The target is the ESAT-6-like protein EsxB from Actinomycetes.

Target sequence: MSDPNTITYQAGAIEHATGTLASASASLEQCKADLTNVNALLASHMGGQYHAAYQEAMLHIEQPLQHLAEVVGMHGQVLNSITADAMALDASLAAG

Starting binder: SEEEEKKDVNDEGDEKPEEIDEKLMKIEKKIKKIIADLSASAELLMEEASSSKGGSKSQKELLEKFKEELKEAF

Here is the predicted structure of the unmutated complex.
Amino acid sequence: MSDPNTITYQAGAIEHATGTLASASASLEQCKADLTNVNALLASHMGGQYHAAYQEAMLHIEQPLQHLAEVVGMHGQVLNSITADAMALDASLAAG
Amino acid sequence: SEEEEKKDVNDEGDEKPEEIDEKLMKIEKKIKKIIADLSASAELLMEEASSSKGGSKSQKELLEKFKEELKEAF
């Protein structure tokens, strides 16, 4: 009895987390696009002081961005696990 | 006229250094916001799993690892 209520309660949390993940994924793609744009602007200054001055700053942003892409994938795996439990319960009820 | 079109060449299409700094700062802010939102989501799921006692131990372990990876991202 508490298990059905617990699953229903987690369904609300799953919906919130799914929305947060979708928003995070969209923002991540925007960050990638913005960074590509900056890189293109720096390429226009090839060999200039802008290129050398911003090389370290670009790495400072690229490394967290790379880690964040991996973490987003991890969060999706956790949500997939939670969703699979919910779908298994639903399939069990349908089979009855 | 052609001289008016050459004004675009005078700008060289280049951004000033301060504008590049602002773009990078905005990107960093977006990354920090993503990390904060995902961290808050993970904490909500952890709280749900703990209070219900029905949460899987492996799901809790994955959420813990997820939170640790978020801290290491920055």

All structures and outcomes here are computed, so each verdict reflects a predicted interface and not a measured affinity.

## Mutant 1

The binder receives Leu24→Phe, Ile34→Leu, Leu45→Ile and Leu70→Phe. Leu24 lies against target Val38, Tyr54 and Ile61, and Ile34 against target Ala24, Ser27, Leu28 and Leu68. Leu45 and Leu70 touch target Ala17 and Val71, respectively.

Predicted binding is greatly reduced, and no reliable binding arrangement emerges. All four positions stay hydrophobic, so shape may be at fault.

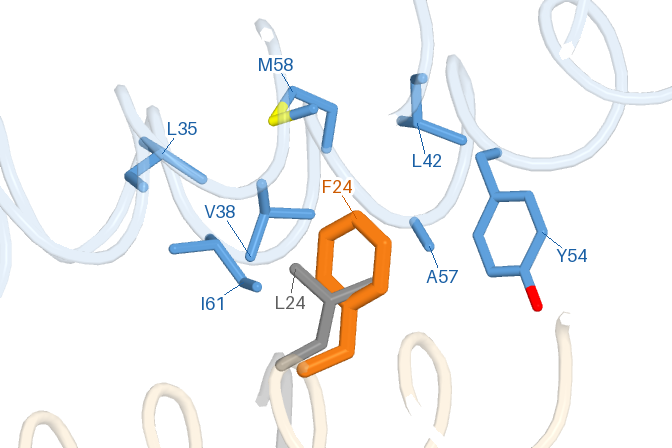
Binder Leu24→Phe near target Val38, Tyr54 and Ile61, with the old side chain gray, the new one orange and target residues blue. Only one of the repeated predictions is pictured each time, with dashes for its possible hydrogen bonds; the text goes by what most predictions agree on, which may be fewer bonds.

## Mutant 2

Leu24→Phe returns with Gly13→Leu, away from the interface, and Lys30→Leu, which replaces the salt-bridge partner of target Asp34.

The predicted effect is negative. Phe24 adds target Ala57 and Met58 to its contacts and binder Lys26 takes over the bridge, but binder Ile31 loses target Leu65. The ring may disturb packing farther along the helix.

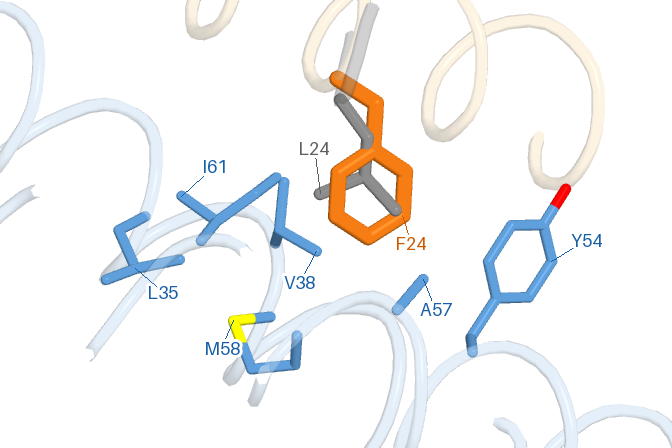
Leu24→Phe beside target Tyr54, Ala57 and Met58.

## Mutant 3

Gly13→Gln is combined with Glu72→His and Ala73→Val. Near the binder's C-terminus, Glu72 and Ala73 graze target His67, and Ala73 also target Pro64.

Predicted binding is improved, and this mutant becomes the current lead. Val73 settles against target Pro64 and Leu68, while Gln13 and His72 make little or no contact. Covering that nonpolar patch is a plausible, though unisolated, cause.

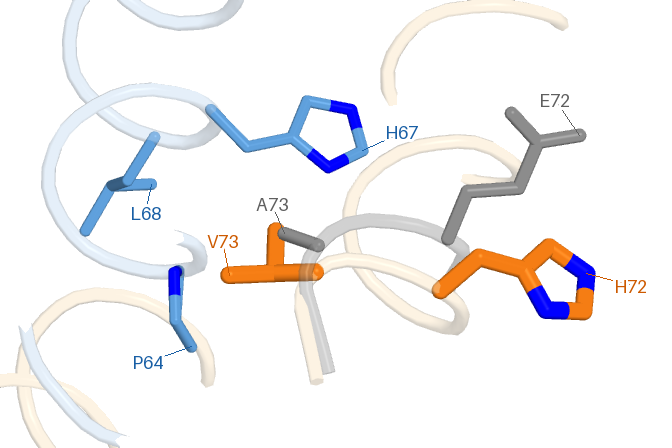
Ala73→Val and Glu72→His near target Pro64, His67 and Leu68.

## Mutant 4

The substitutions are Lys30→Gln, Ile34→Asn, Leu38→Met and Ser56→Ala. The first two alter the salt bridge and its hydrophobic neighbor. Leu38 rests on target Leu21 and Ala24, and Ser56 brushes target Asp85.

The mutant is inferior to the current lead by the score. Gln30 and Asn34 hydrogen-bond to target Ser27, but the bridge and position 34's leucine contacts disappear. Met38 extends to target Val72. Any of these shifts could contribute.

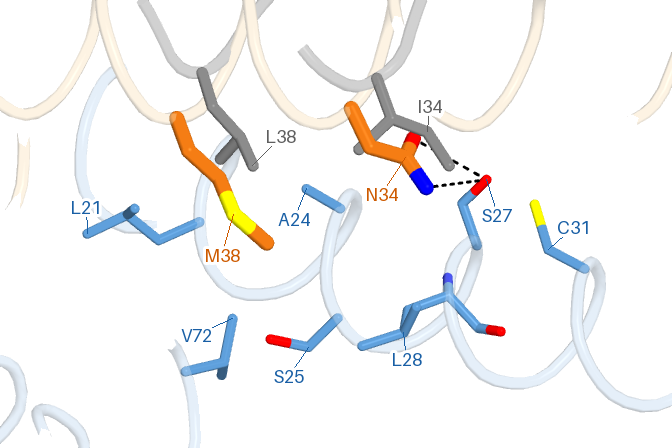
Leu38→Met and Ile34→Asn near target Leu21, Ala24 and Ser27.

## Mutant 5

Lys16→Tyr, Lys30→Trp and Val73→Ile enlarge residues facing target His45, Asp34 and Pro64, respectively.

Predicted binding is essentially unchanged. Tyr16 keeps target His45, Ile73 adds target His67, and Trp30 lies on target Ser27 and Cys31. The salt bridge is evidently dispensable here, perhaps because new packing compensates.

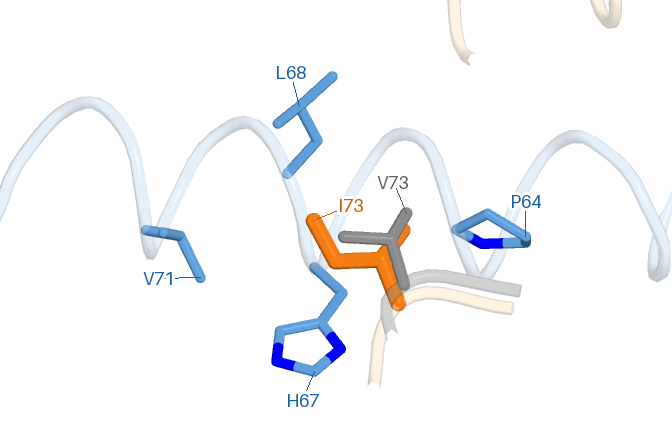
Val73→Ile beside target Pro64, His67 and Leu68.

## Mutant 6

Glu5→Ile, outside the interface, accompanies Ile31→Met and Glu69→Asp. Ile31 touches target Leu65, while Glu69 hydrogen-bonds to target His67 and contacts target Val71.

The set is predicted to stabilize the complex and is carried forward. Met31 spans target Pro64, Leu65 and Leu68, whereas Asp69 loses the hydrogen bond. Methionine's long, flexible chain probably fits this hydrophobic patch better.

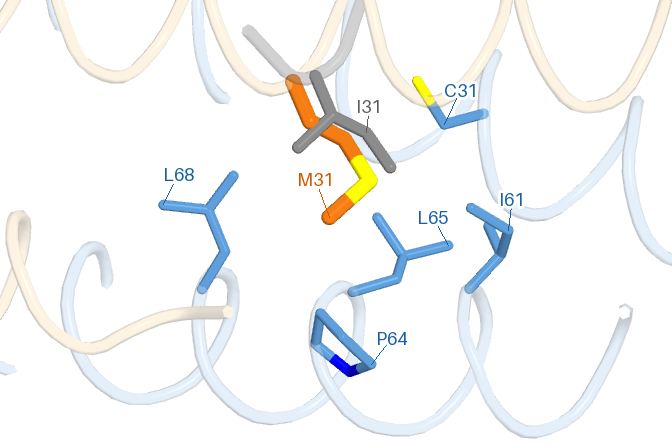
Ile31→Met among target Pro64, Leu65 and Leu68.

## Mutant 7

Next come Asp37→Asn, Leu38→Lys, His72→Leu and Val73→Lys. Asp37 skims target Thr20, and His72 makes a backbone hydrogen bond with target His67. Leu38 covers target Thr20, Leu21 and Ala24, and Val73 target Pro64 and Leu68.

The predicted effect is strongly negative, leaving no dependable model of the complex. The likely cost is placing two charges against largely nonpolar surfaces.

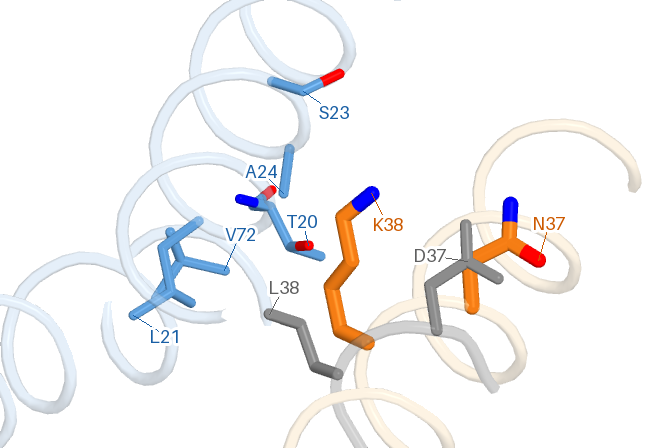
Leu38→Lys and Asp37→Asn near target Thr20, Leu21 and Ala24.

## Mutant 8

Met31→Phe alters the contact with target Leu65. In the binder's fourth helix, Gln59→Met replaces a hydrogen-bond partner of target Ser81 and Asp85, Leu62→Phe faces target Val78, and Phe66→Trp faces target Val71 and His75.

Predicted binding falls sharply. Phe31 keeps the same partners and Phe62 gains several, but the hydrogen bonds at position 59 vanish, and binder residues 66 and 70 both lose target Val71. Three larger rings may crowd the helices.

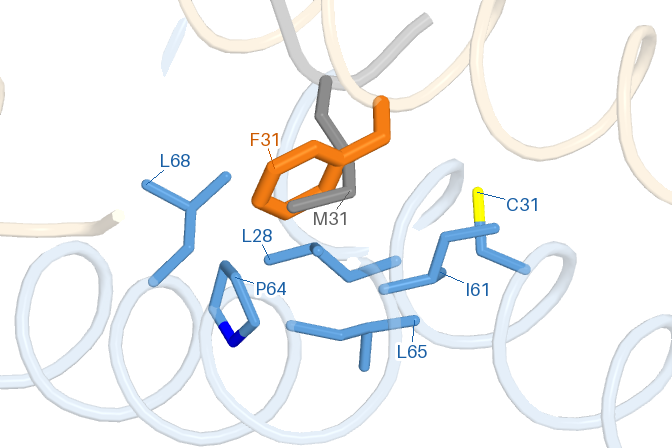
Met31→Phe among target Pro64, Leu65 and Leu68.

## Mutant 9

Ile20→Val and Asp21→Ala shorten residues on target Tyr54. Gln59→Asp and Leu62→Ala change those facing target Asp85 and Val78.

The score barely moves, so the current lead stays. Val20 retains its contacts and adds target Leu41, Ala21 only grazes the tyrosine, and Ala62 still meets target Val78. Even Asp59, near the like-charged target Asp85, is tolerated, suggesting that these positions are forgiving.

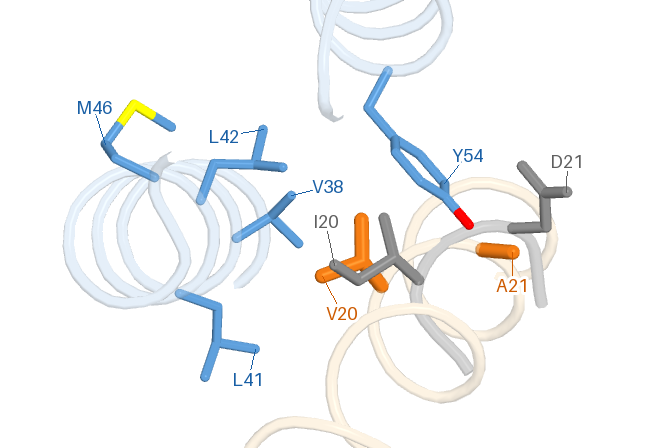
Ile20→Val and Asp21→Ala near target Leu41, Leu42 and Tyr54.

## Mutant 10

Lys30→Tyr and Gln59→Asn alter polar contacts with target Asp34 and Asp85. They come with Leu63→Phe, over target Val78 and Ile82, and Phe66→Ser, over target Val71 and His75.

These substitutions are predicted to impair binding severely. Both aspartate contacts go, and Phe63 spreads onto target His75. Ser66 hydrogen-bonds to that histidine, which probably cannot replace the surface buried by a phenyl ring.

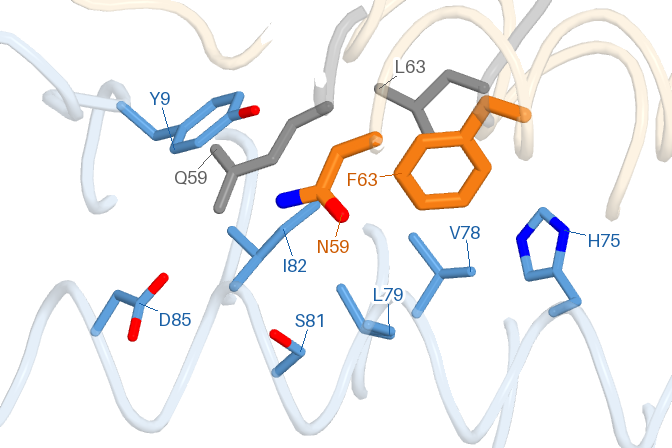
Gln59→Asn and Leu63→Phe near target Val78, Ile82 and Asp85.

## Mutant 11

Ile34→Leu joins Leu45→Met and Asp69→His. Ile34 sits by target Leu28, Leu45 covers target Tyr9, Ala13, Ile14 and Ala17, and Asp69 touches target Val71.

Predicted binding is reduced. Leu34 keeps its partners and His69 adds target Met74, but Met45 moves to target His75, Val78 and Ile82. Binder Leu38 also loses target Thr20 and Leu21, so a weaker hold on the target's N-terminal helix may be responsible.

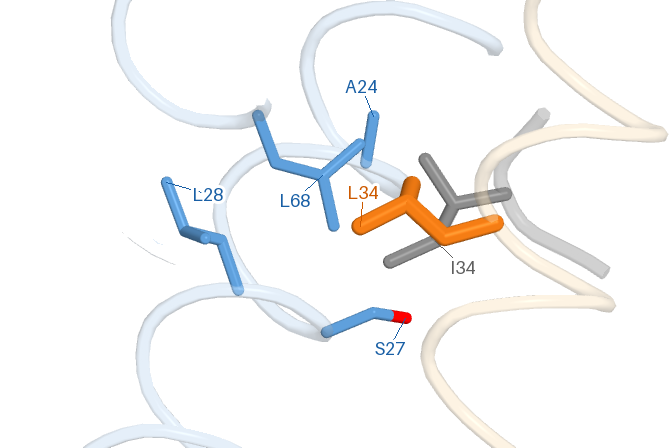
Ile34→Leu among target Ala24, Ser27, Leu28 and Leu68.

## Mutant 12

The substitutions are Lys16→Phe, Glu19→Ile, Leu44→Ile and Leu62→Ala. Lys16 hardly reaches target His45, Glu19 has no lasting contact, and Leu44 and Leu62 touch target Ala13 and Val78, respectively.

This mutant is superior by the score and becomes the current lead. Phe16 nestles among target Leu41, Leu42, His45 and Tyr50, while the other three add little contact. Filling this hydrophobic and aromatic site probably helps, although tyrosine brought no net gain in mutant 5, where it reached only the histidine.

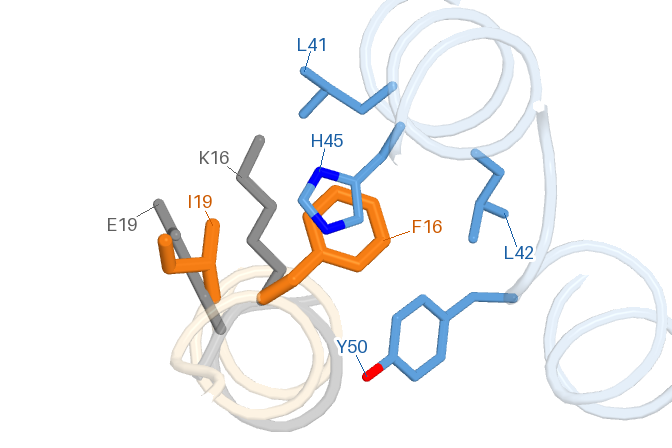
Lys16→Phe and Glu19→Ile near target Leu41, Leu42, His45 and Tyr50.

## Mutant 13

Ile27→His changes a residue lying on target Cys31, Asp34 and Leu35. With it come Lys30→Tyr, Leu38→Met and Gln59→Val, facing target Asp34, Leu21 and Asp85, respectively.

The modelled complex is greatly destabilized. The binder docks differently, with His27 at target His75 and Met38 at target Pro64 and Leu65. The original face may no longer fit, but no single cause can be identified.

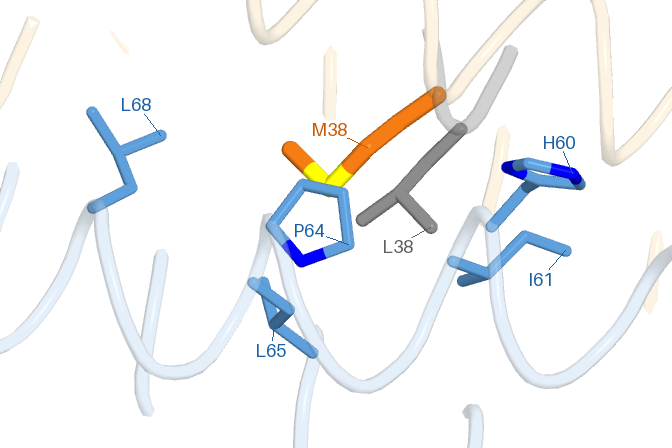
Leu38→Met near target Pro64 and Leu65, with the earlier binder superimposed on the mutant's pose.

## Mutant 14

Asp8→His lies outside the interface, and Lys23→Arg faces target Val38 and Leu41. Ile34→Asn, beside target Leu28, is now paired with Gln59→Lys, beside target Asp85.

The predicted effect is neutral. Arg23 keeps its partners, Asn34 again trades leucine contacts for a hydrogen bond to target Ser27, and Lys59 forms a salt bridge with target Asp85. Asparagine can thus be accommodated, and may not explain mutant 4 by itself.

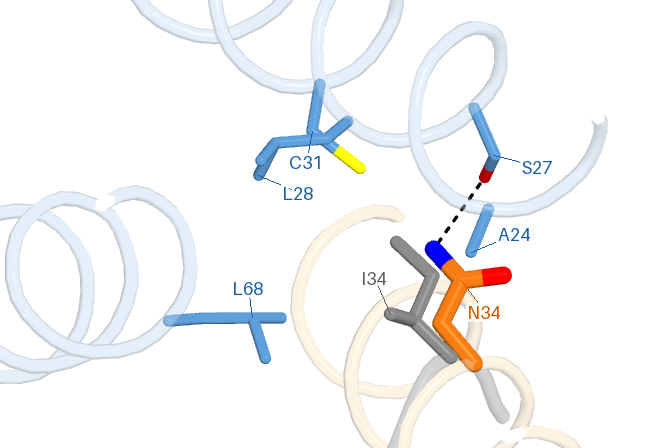
Ile34→Asn among target Ala24, Ser27 and Leu28.

## Mutant 15

Gln59→Lys recurs with Ile20→Val and Lys65→Gln. Ile20 touches target Val38, Leu41 and Tyr54, and Lys65 brushes target Met74.

Again, predicted binding is about the same. Val20 rests on target Leu42 and Tyr54, and Gln65 loses contact. The salt bridge from Lys59 brings no net advantage, possibly because binder Leu63 again leaves target Val78.

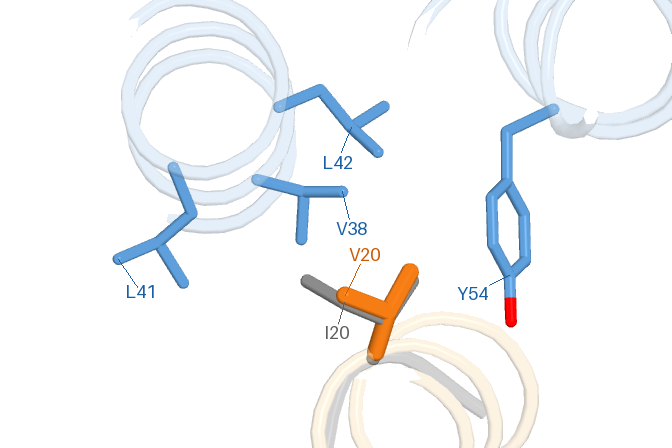
Ile20→Val near target Val38, Leu42 and Tyr54.

## Mutant 16

Leu24→Tyr, against target Val38 and Tyr54, is combined with His72→Arg at target His67 and Val73→Leu at target Pro64 and Leu68.

The changes are predicted to impair binding. Tyr24 gains neighbors much as phenylalanine did, but Arg72 loses the backbone hydrogen bond and Leu73 leaves the proline. Binder Ile35 also loses target Leu68, so a ring at position 24 may again disturb distant packing.

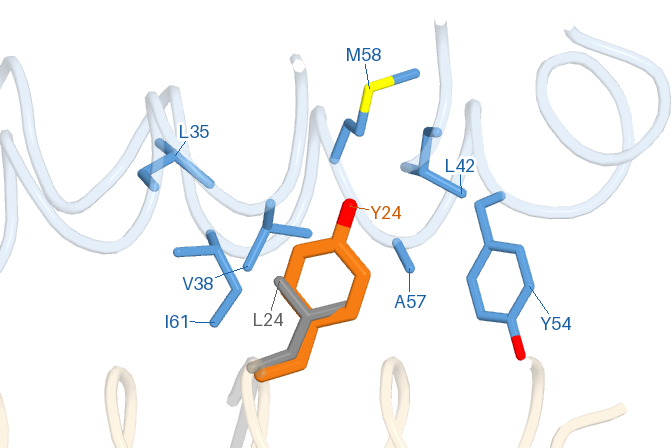
Leu24→Tyr among target Val38, Tyr54, Met58 and Ile61.

## Mutant 17

Leu38→Met, Phe66→Trp and Phe74→Glu replace residues resting on target Leu21, Val71 and Pro64, respectively.

The mutant is far inferior by the score. Met38 shifts from target Thr20 toward His75, Trp66 keeps only that histidine, and Glu74 makes no lasting contact. Disturbing three hydrophobic contacts together is the likely cause.

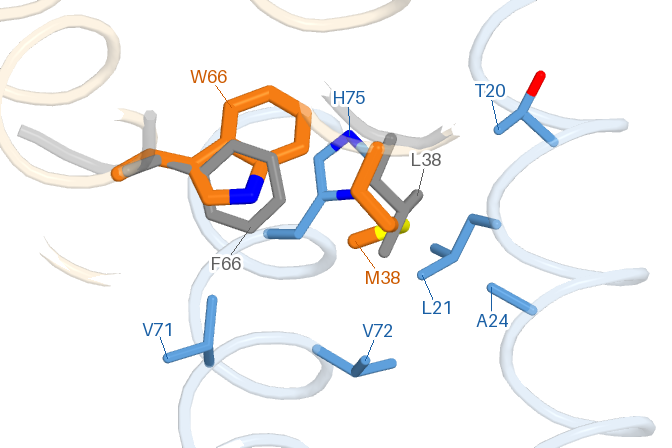
Leu38→Met and Phe66→Trp near target Leu21, Val71 and His75.

## Mutant 18

Ile20→Val, Glu28→Lys, Lys30→Arg and His72→Asn alter contacts with target Tyr54, Ile61, Asp34 and His67, respectively.

Predicted binding is effectively unchanged. Arg30 preserves the salt bridge and Val20 stays on the tyrosine, while Lys28 and Asn72 largely disengage. Their former contacts apparently contribute little.

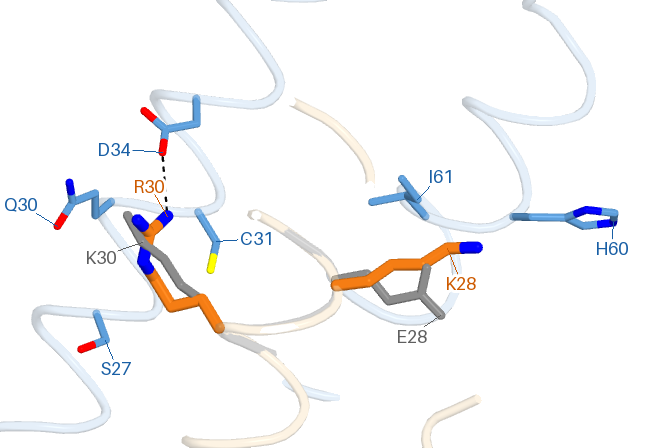
Lys30→Arg and Glu28→Lys near target Cys31, Asp34 and Ile61.

## What the target favors

The best design is mutant 12, which also carries the substitutions of mutants 3 and 6. Its predicted binding is far better than that of the starting binder, and its interface is modelled with confidence.

Final binder: SEEEIKKDVNDEQDEFPEIIDEKLMKIEKKMKKIIADLSASAEILMEEASSSKGGSKSQKEALEKFKEDLKHVF

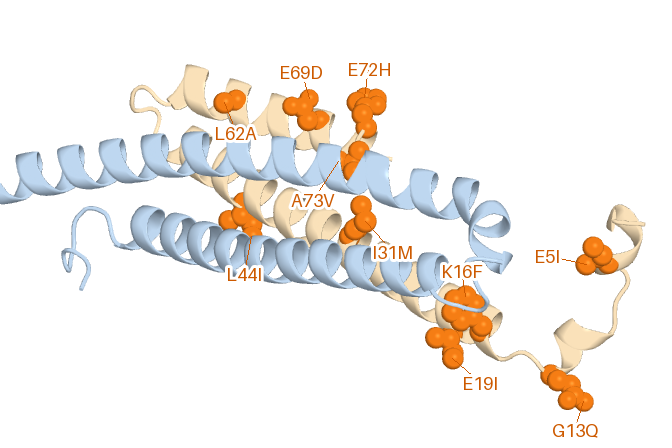
The final complex, with the target pale blue, the binder pale orange and side chains that differ from the start as orange spheres.

The predictions favor a long hydrophobic face on the binder's third helix, supported by the fourth helix and tail. Since substitutions always came in groups, individual preferences remain inferences. The likeliest gains are Phe16 against target Leu41, Leu42, His45 and Tyr50, and Met31 and Val73 around target Pro64 and Leu68.

The models also favor keeping binder Leu24 on target Val38 and Tyr54, Ile27 on target Cys31 and Leu35, Leu38 on target Leu21, Leu45 on target Ala17, and Phe66 on target Val71 and His75. Binder positions 20, 34 and 62 accept valine, asparagine and alanine, respectively. Lysine or arginine at position 30 and glutamine or lysine at 59 suit the target's aspartates, though neither pairing appears essential.

The predictions argue against rings at binder position 24, methionine at 38 or 45, tryptophan or serine at 66, and charges at 38, 73 or 74. Extra contacts from a larger side chain appear useful only when the rest of the interface stays seated.